Biochemist: What is the target, and where does the binder sit on it?

Structural biologist: It is FliS, a flagellar secretion chaperone from Rhodospirillales. The binder, a nanobody, is modelled against a helical surface that mixes hydrophobic and charged side chains. All structures and binding outcomes here are computed predictions, not measurements.

Biochemist: The target sequence is: MAMDATPLRSEELLSLPPSRLVVTLYDETIGALRASIQAIHRKDIEARCNAVNSASELLATLYLCLDHEQGGEVADNLGRLYSFLIPRLQRINVYNDVETAEDAIRLLLPLRDSWHELDRQIEAGSPVSPAA

The starting nanobody is: QVQLVESGGGLVQAGGTLKLSCAASGSISNDPFTAWYRQAPGKQRELVASINFLGIIDYADSVKGRFTISKDNAENTLYLRMNSLKPEDTAVYYCKALTFEDFDDNRYWGQGTQVTVSS

Predicted starting complex, target first:
Amino acid sequence: MAMDATPLRSEELLSLPPSRLVVTLYDETIGALRASIQAIHRKDIEARCNAVNSASELLATLYLCLDHEQGGEVADNLGRLYSFLIPRLQRINVYNDVETAEDAIRLLLPLRDSWHELDRQIEAGSPVSPAA
Amino acid sequence: QVQLVESGGGLVQAGGTLKLSCAASGSISNDPFTAWYRQAPGKQRELVASINFLGIIDYADSVKGRFTISKDNAENTLYLRMNSLKPEDTAVYYCKALTFEDFDDNRYWGQGTQVTVSS
Repeated sequence: MAMDATPLRSEELLSLPPSRLVVTLYDETIGALRASIQAIHRKDIEARCNAVNSASELLATLYLCLDHEQGGEVADNLGRLYSFLIPRLQRINVYNDVETAEDAIRLLLPLRDSWHELDRQIEAGSPVSPAA
Repeated sequence: QVQLVESGGGLVQAGGTLKLSCAASGSISNDPFTAWYRQAPGKQRELVASINFLGIIDYADSVKGRFTISKDNAENTLYLRMNSLKPEDTAVYYCKALTFEDFDDNRYWGQGTQVTVSS
């Protein structure tokens, strides 16, 4: 079964700017959550479990990448969000819980858009100090 | 446990305005997600508008420019102001909240309030 999103390899992640890396991790996480919903609908247990594992690993990566010294309250709030989401994703496996996957997507999309806007400003040459 | 109670629905003519309220029994100021959903007969429930814990607001494309979500943290109340209502907006409107504090099941839904828009 082909997954909707292919995880980036570690070499590819190291070559991205920090803001683009974060946007990529968000996109891959959202893609994995969407794949889990599709897998539930077609009753594909292996695909569902693989997608949930991928989403969990990507969120853990986001959590570990937080820079609390530079990010302050924003980094603390994002850490709170990621630590909230990671254990919740197991409800997708235990209960085929589509609503949990949808809630996670709804939480991540506006944040992904905020990171994407930051990345766009950096590409346009706006002076932006790296954070988070 | 949080209880959510919607009010403010009713019958309104096309082009009219309604304001929905969702009273919460506890604080919703720092919830990861508070939102309005709606479900028309025979259709899936859909997100209408949301506010997250960072204050970021998102709207469904079908309501952008017409609906405004807001939250009164002192009153623990989520609002949806609906302007320029269309018959397509007819649905049961539901309030939803997620909380950070409950690892078992942190989802709370209201019972819904009917909005009917006549042509």

Numbering is sequential along each chain, with no antibody scheme. What does the starting interface look like?

Structural biologist: In CDR1, F33 lies against target R106 and L107. In CDR2, F53 meets target N77 and L81. In CDR3, F100 rests on target R80 and F84, while K96 forms salt bridges with target E99 and D103.

Biochemist: The first candidate has D104S, in CDR3. What happens?

Structural biologist: The edit is predicted to be tolerated. Serine keeps the backbone hydrogen bond to target R91, which suggests the acidic side chain is dispensable. With no gain, the start remains the best design so far.

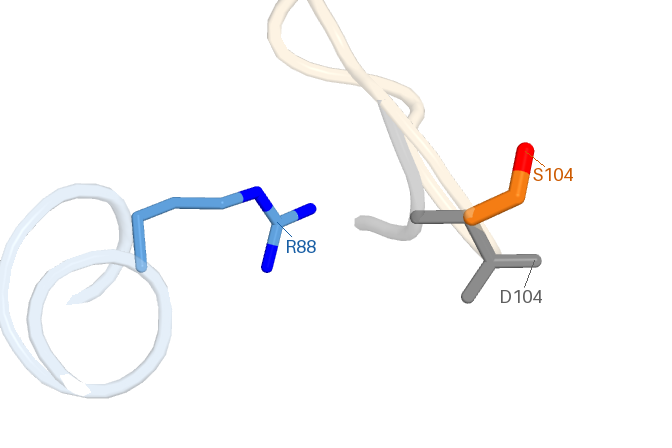
Binder edit D104S is shown with target R88, the old side chain in gray, the new one in orange and the target in blue. Throughout, dashed lines are the polar contacts of just the one model drawn; the text follows the consensus of the predictions, so the two can differ.

Biochemist: What about N106V, in the same loop?

Structural biologist: Predicted affinity is lower, so it is dropped. The asparagine touches target F84 and hydrogen-bonds to target R88. Valine touches both, but its side chain cannot make that bond, which may be the cost.

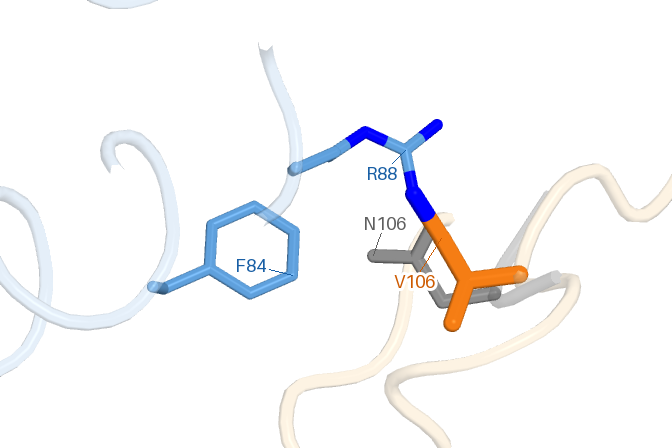
Binder edit N106V is shown with target F84 and R88.

Biochemist: How do T99I and F103G fare together in CDR3?

Structural biologist: The modelled interaction gets stronger, and this becomes the best design so far. Binder position 99 only grazes target F84 with either residue, and glycine gives up the phenylalanine's contact with target P87. Elsewhere, binder P32 now reaches target L107, binder F100 reaches target L81, and binder D105 gains a salt bridge to target R88. Perhaps the loop settles more comfortably, but neither edit can be credited alone. Both carry forward.

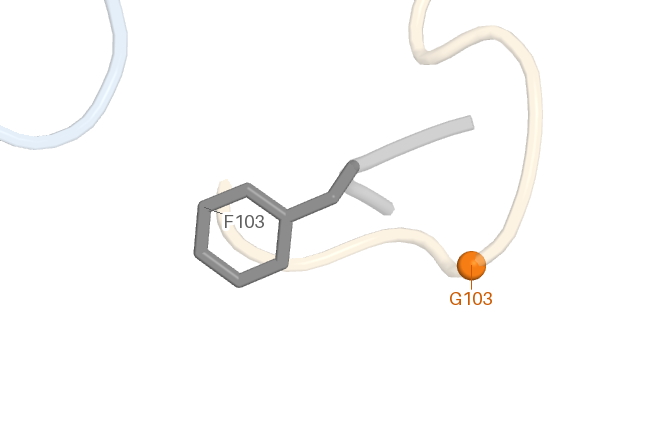
Binder edit F103G is shown with the old binder laid onto the new pose and no target residue near enough to draw.

Biochemist: And F33L in CDR1 with D105I in CDR3?

Structural biologist: That candidate is expected to be a far weaker binder and is discarded. Beforehand, F33 lies on target R106 and L107, and D105 pairs with target R88 and R91. The variant cannot be placed reliably, so its contacts are unknown. Losing the ring, the charge or both could be responsible.

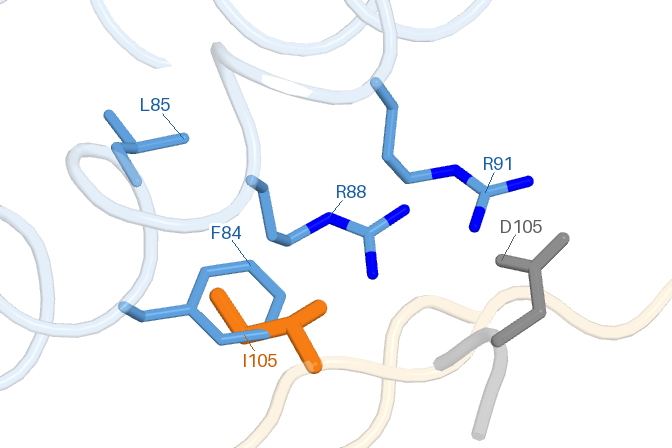
Binder edit D105I is laid onto the earlier design's pose, beside target F84, L85, R88 and R91.

Biochemist: What comes of F33Y with the CDR3 edit L98Y?

Structural biologist: The calculation disfavors the pair, so neither stays. Both tyrosines keep the old contacts, with Y33 adding a hydrogen bond to target D103 and Y98 reaching target L107. However, binder D105 loses its salt bridge to target R88. The added bulk may disturb neighboring interactions.

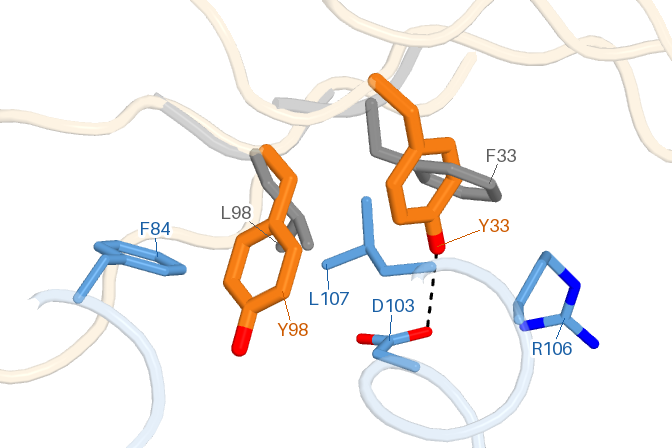
Binder edits L98Y and F33Y are shown with target F84, D103, R106 and L107.

Biochemist: How about F53N in CDR2 with F100L in CDR3?

Structural biologist: Predicted affinity is lower, and the best design so far stands. At binder position 53, asparagine trades packing against target N77 and L81 for hydrogen bonds to N77. Leucine at 100 keeps target F84 but loses R80 and L81. Binder L54 and I56 pick up hydrophobic contacts, apparently too little to compensate.

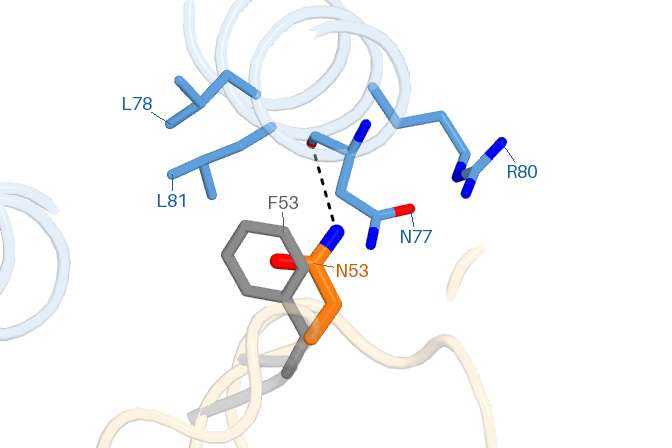
Binder edit F53N is shown with target N77, L78, R80 and L81.

Biochemist: What does P32L do in CDR1?

Structural biologist: Predicted affinity is about unchanged, so proline stays. Leucine touches the same target residues, F84 and L107. The salt bridge from binder D105 to target R88 disappears here too, so its loss alone need not be costly.

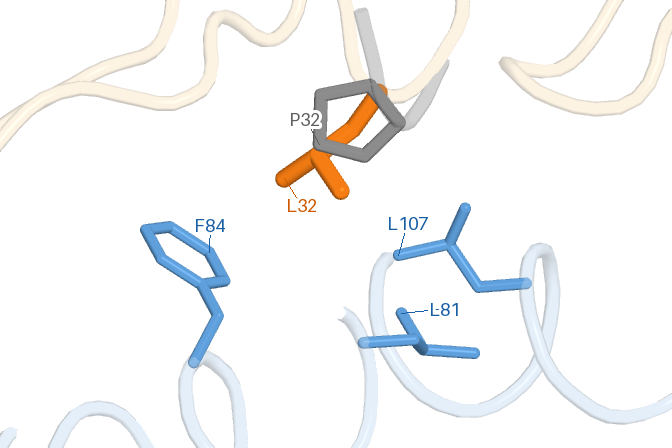
Binder edit P32L is shown with target L81, F84 and L107.

Biochemist: And F100L by itself?

Structural biologist: It is predicted to be severely damaging and is rejected. Phenylalanine spans target R80, L81 and F84, whereas leucine reaches only F84. Binder P32, R107 and framework W109 lose contacts as well. I infer that the broad, flat ring both covers this patch and helps seat the rest of the interface.

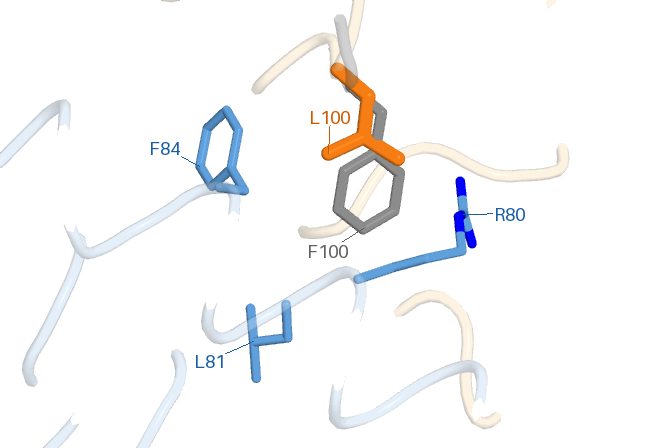
Binder edit F100L is shown with target R80, L81 and F84.

Biochemist: What about I57L, in CDR2?

Structural biologist: The modelled interaction holds about level, and the edit is not kept. Neither side chain makes a consistent contact with the target, which fits the neutral result.

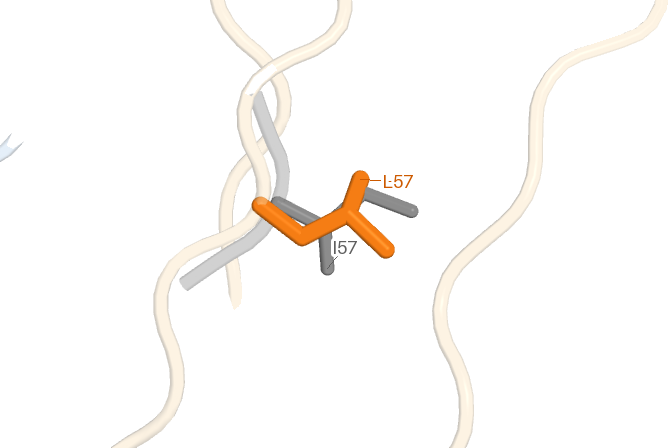
Binder edit I57L is shown with no target residue near enough to draw.

Biochemist: How does F53H with F100L fare?

Structural biologist: Predicted affinity is much lower, so both are dropped. Histidine preserves the contacts with target N77 and L81 and adds a hydrogen bond to the N77 backbone. Leucine at binder position 100 again loses target L81. F100L alone is strongly disfavored, so histidine need not be to blame.

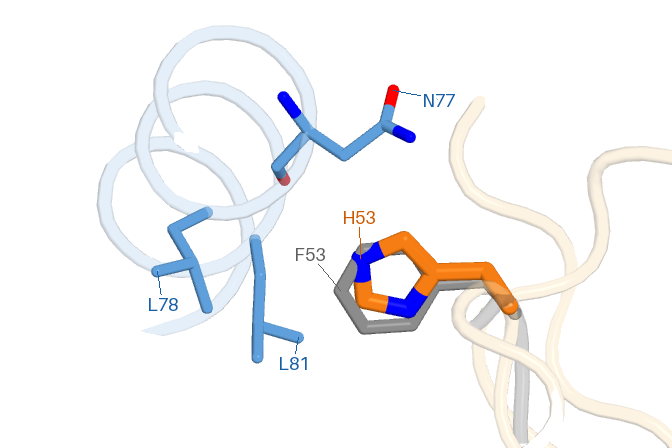
Binder edit F53H is shown with target N77, L78 and L81.

Biochemist: And L98Y by itself?

Structural biologist: This candidate is expected to be a weaker binder, so leucine stays. Leucine sits against target F84 and D103, and tyrosine adds contact with target R88 and a hydrogen bond to D103. But binder F100 loses target R80 and L81, and binder N106 loses target F84. The larger side chain seems to make its contacts at its neighbors' expense.

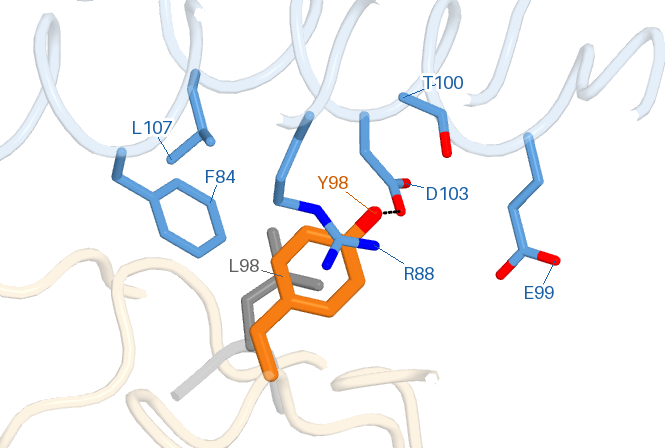
Binder edit L98Y is shown with target residues including F84, R88 and D103.

Biochemist: What does F33Y do alone?

Structural biologist: It is predicted to be tolerated, with no advantage to carry forward. Tyrosine lies on target R106 and L107 as phenylalanine does, suggesting that the shared ring does the work.

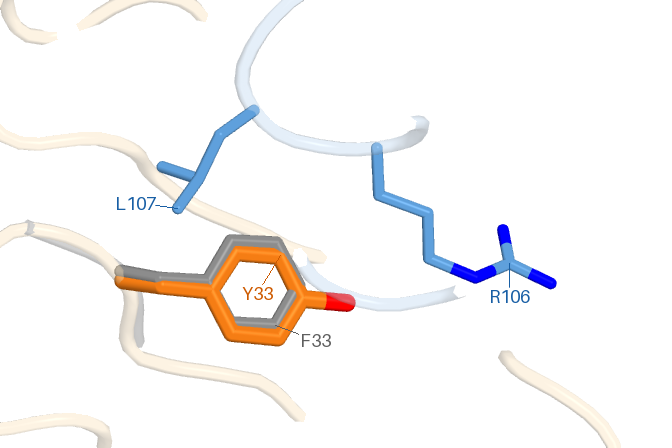
Binder edit F33Y is shown with target R106 and L107.

Biochemist: What about F33K with the CDR2 edit I56F?

Structural biologist: The pair is strongly disfavored by the calculation and is set aside. Originally F33 covers target R106 and L107, and I56 touches target P110. No trustworthy placement emerges for the variant, so contacts cannot explain the result. Lysine could be repelled by target R106, or the new ring could crowd P110, but both are conjecture.

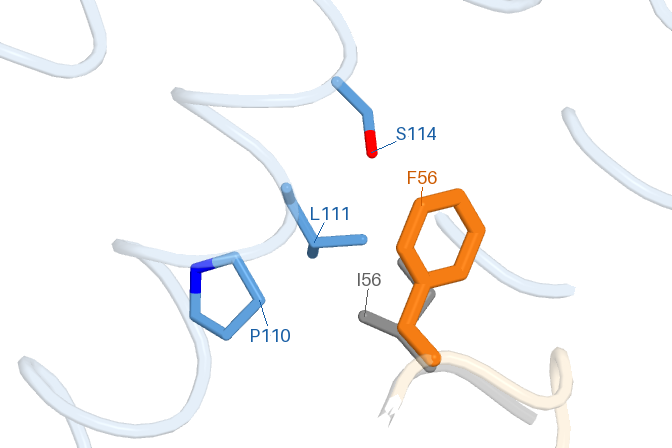
Binder edit I56F is laid onto the earlier design's pose, beside target P110, L111 and S114.

Biochemist: How does F53I fare in CDR2?

Structural biologist: Predicted affinity is higher, and F53I joins T99I and F103G in the best design so far. Isoleucine keeps target N77 but gives up L81, and binder P32 loses target L107. In exchange, binder L54 gains target V74 and L78, and binder D58 reaches target P110. The smaller side chain may let CDR2 lie more snugly. L54 makes the same gains with F53N, where the accompanying F100L could mask a benefit.

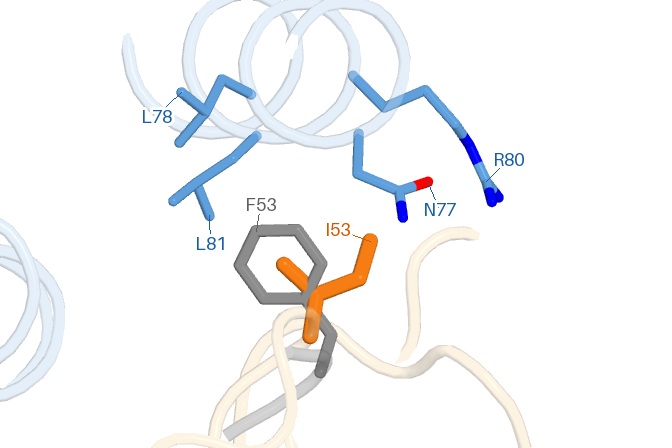
Binder edit F53I is shown with target N77, L78, R80 and L81.

Biochemist: On that background, what do L98Y and F100L do together?

Structural biologist: The modelled interaction gets weaker, and neither is kept. Tyrosine again adds target R88 and a hydrogen bond to target D103, while leucine loses target R80 and L81. A ring at binder position 98 apparently cannot replace the one at 100.

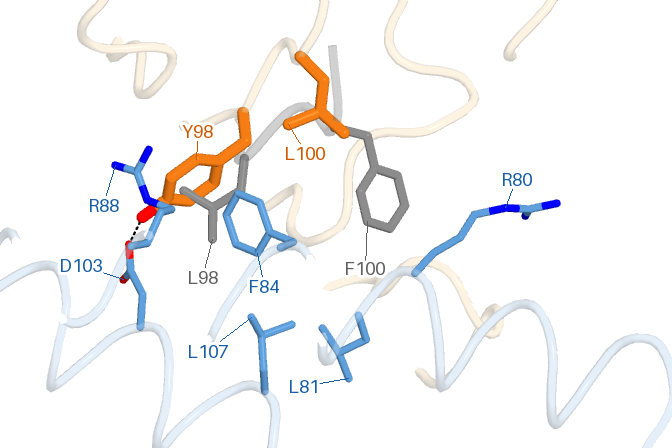
Binder edits L98Y and F100L are shown with target R80, L81, F84, R88, D103 and L107.

Biochemist: And F33Y with L98Y on the same background?

Structural biologist: Predicted affinity is far lower, so the pair is rejected. Binder Y33 keeps target L107 but loses R106. Binder Y98 again reaches target R88 and bonds to D103, while binder F100 loses target L81. The earlier single edits point toward L98Y, though neither is isolated on this background.

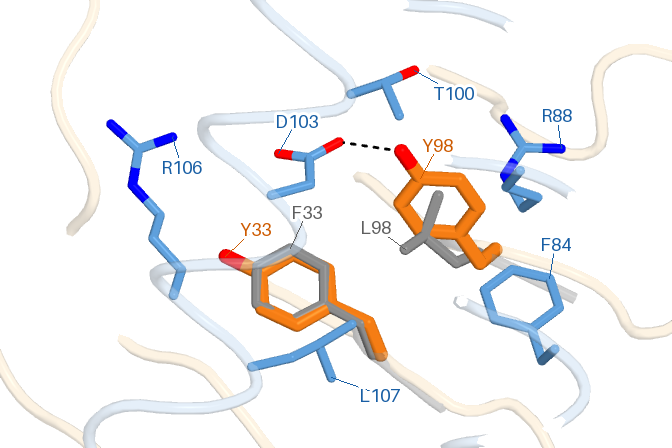
Binder edits L98Y and F33Y are shown with target residues including F84, R88, D103, R106 and L107.

Biochemist: Which design is best overall?

Structural biologist: The one carrying F53I, T99I and F103G. It is expected to be a stronger binder than the start, and its interface is predicted with confidence.

Its sequence is: QVQLVESGGGLVQAGGTLKLSCAASGSISNDPFTAWYRQAPGKQRELVASINILGIIDYADSVKGRFTISKDNAENTLYLRMNSLKPEDTAVYYCKALIFEDGDDNRYWGQGTQVTVSS

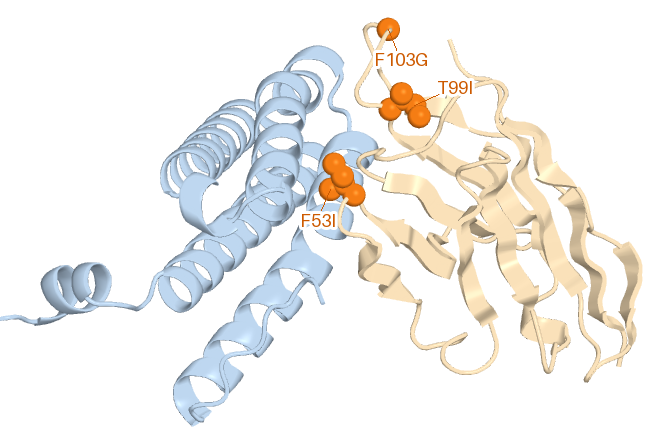
The whole final complex is shown with the target in pale blue, the binder in pale orange and the changes F53I, T99I and F103G as orange spheres.

Biochemist: So what does this target want from a binder?

Structural biologist: The predictions favor phenylalanine at binder position 100, spread across target R80, L81 and F84, with leucine at 98 beside it. At binder position 33, phenylalanine suits target R106 and L107, and tyrosine is tolerated as a lone edit. In CDR2, they favor isoleucine at 53, with L54 against target V74, L78 and L111. In CDR3, they favor I99 and G103 as a pair, and asparagine over valine at 106.

Complementary charges surround that core. Binder D105 pairs with target R88 and R91, binder K96 with target E99 and D103, and binder R107 with target D97 and E99, although no single edit tests these.

The calculation argues against leucine at binder position 100, tyrosine at 98, and the combinations that remove the ring at 33. Extra contacts from a bigger side chain are not favored here when its neighbors lose theirs.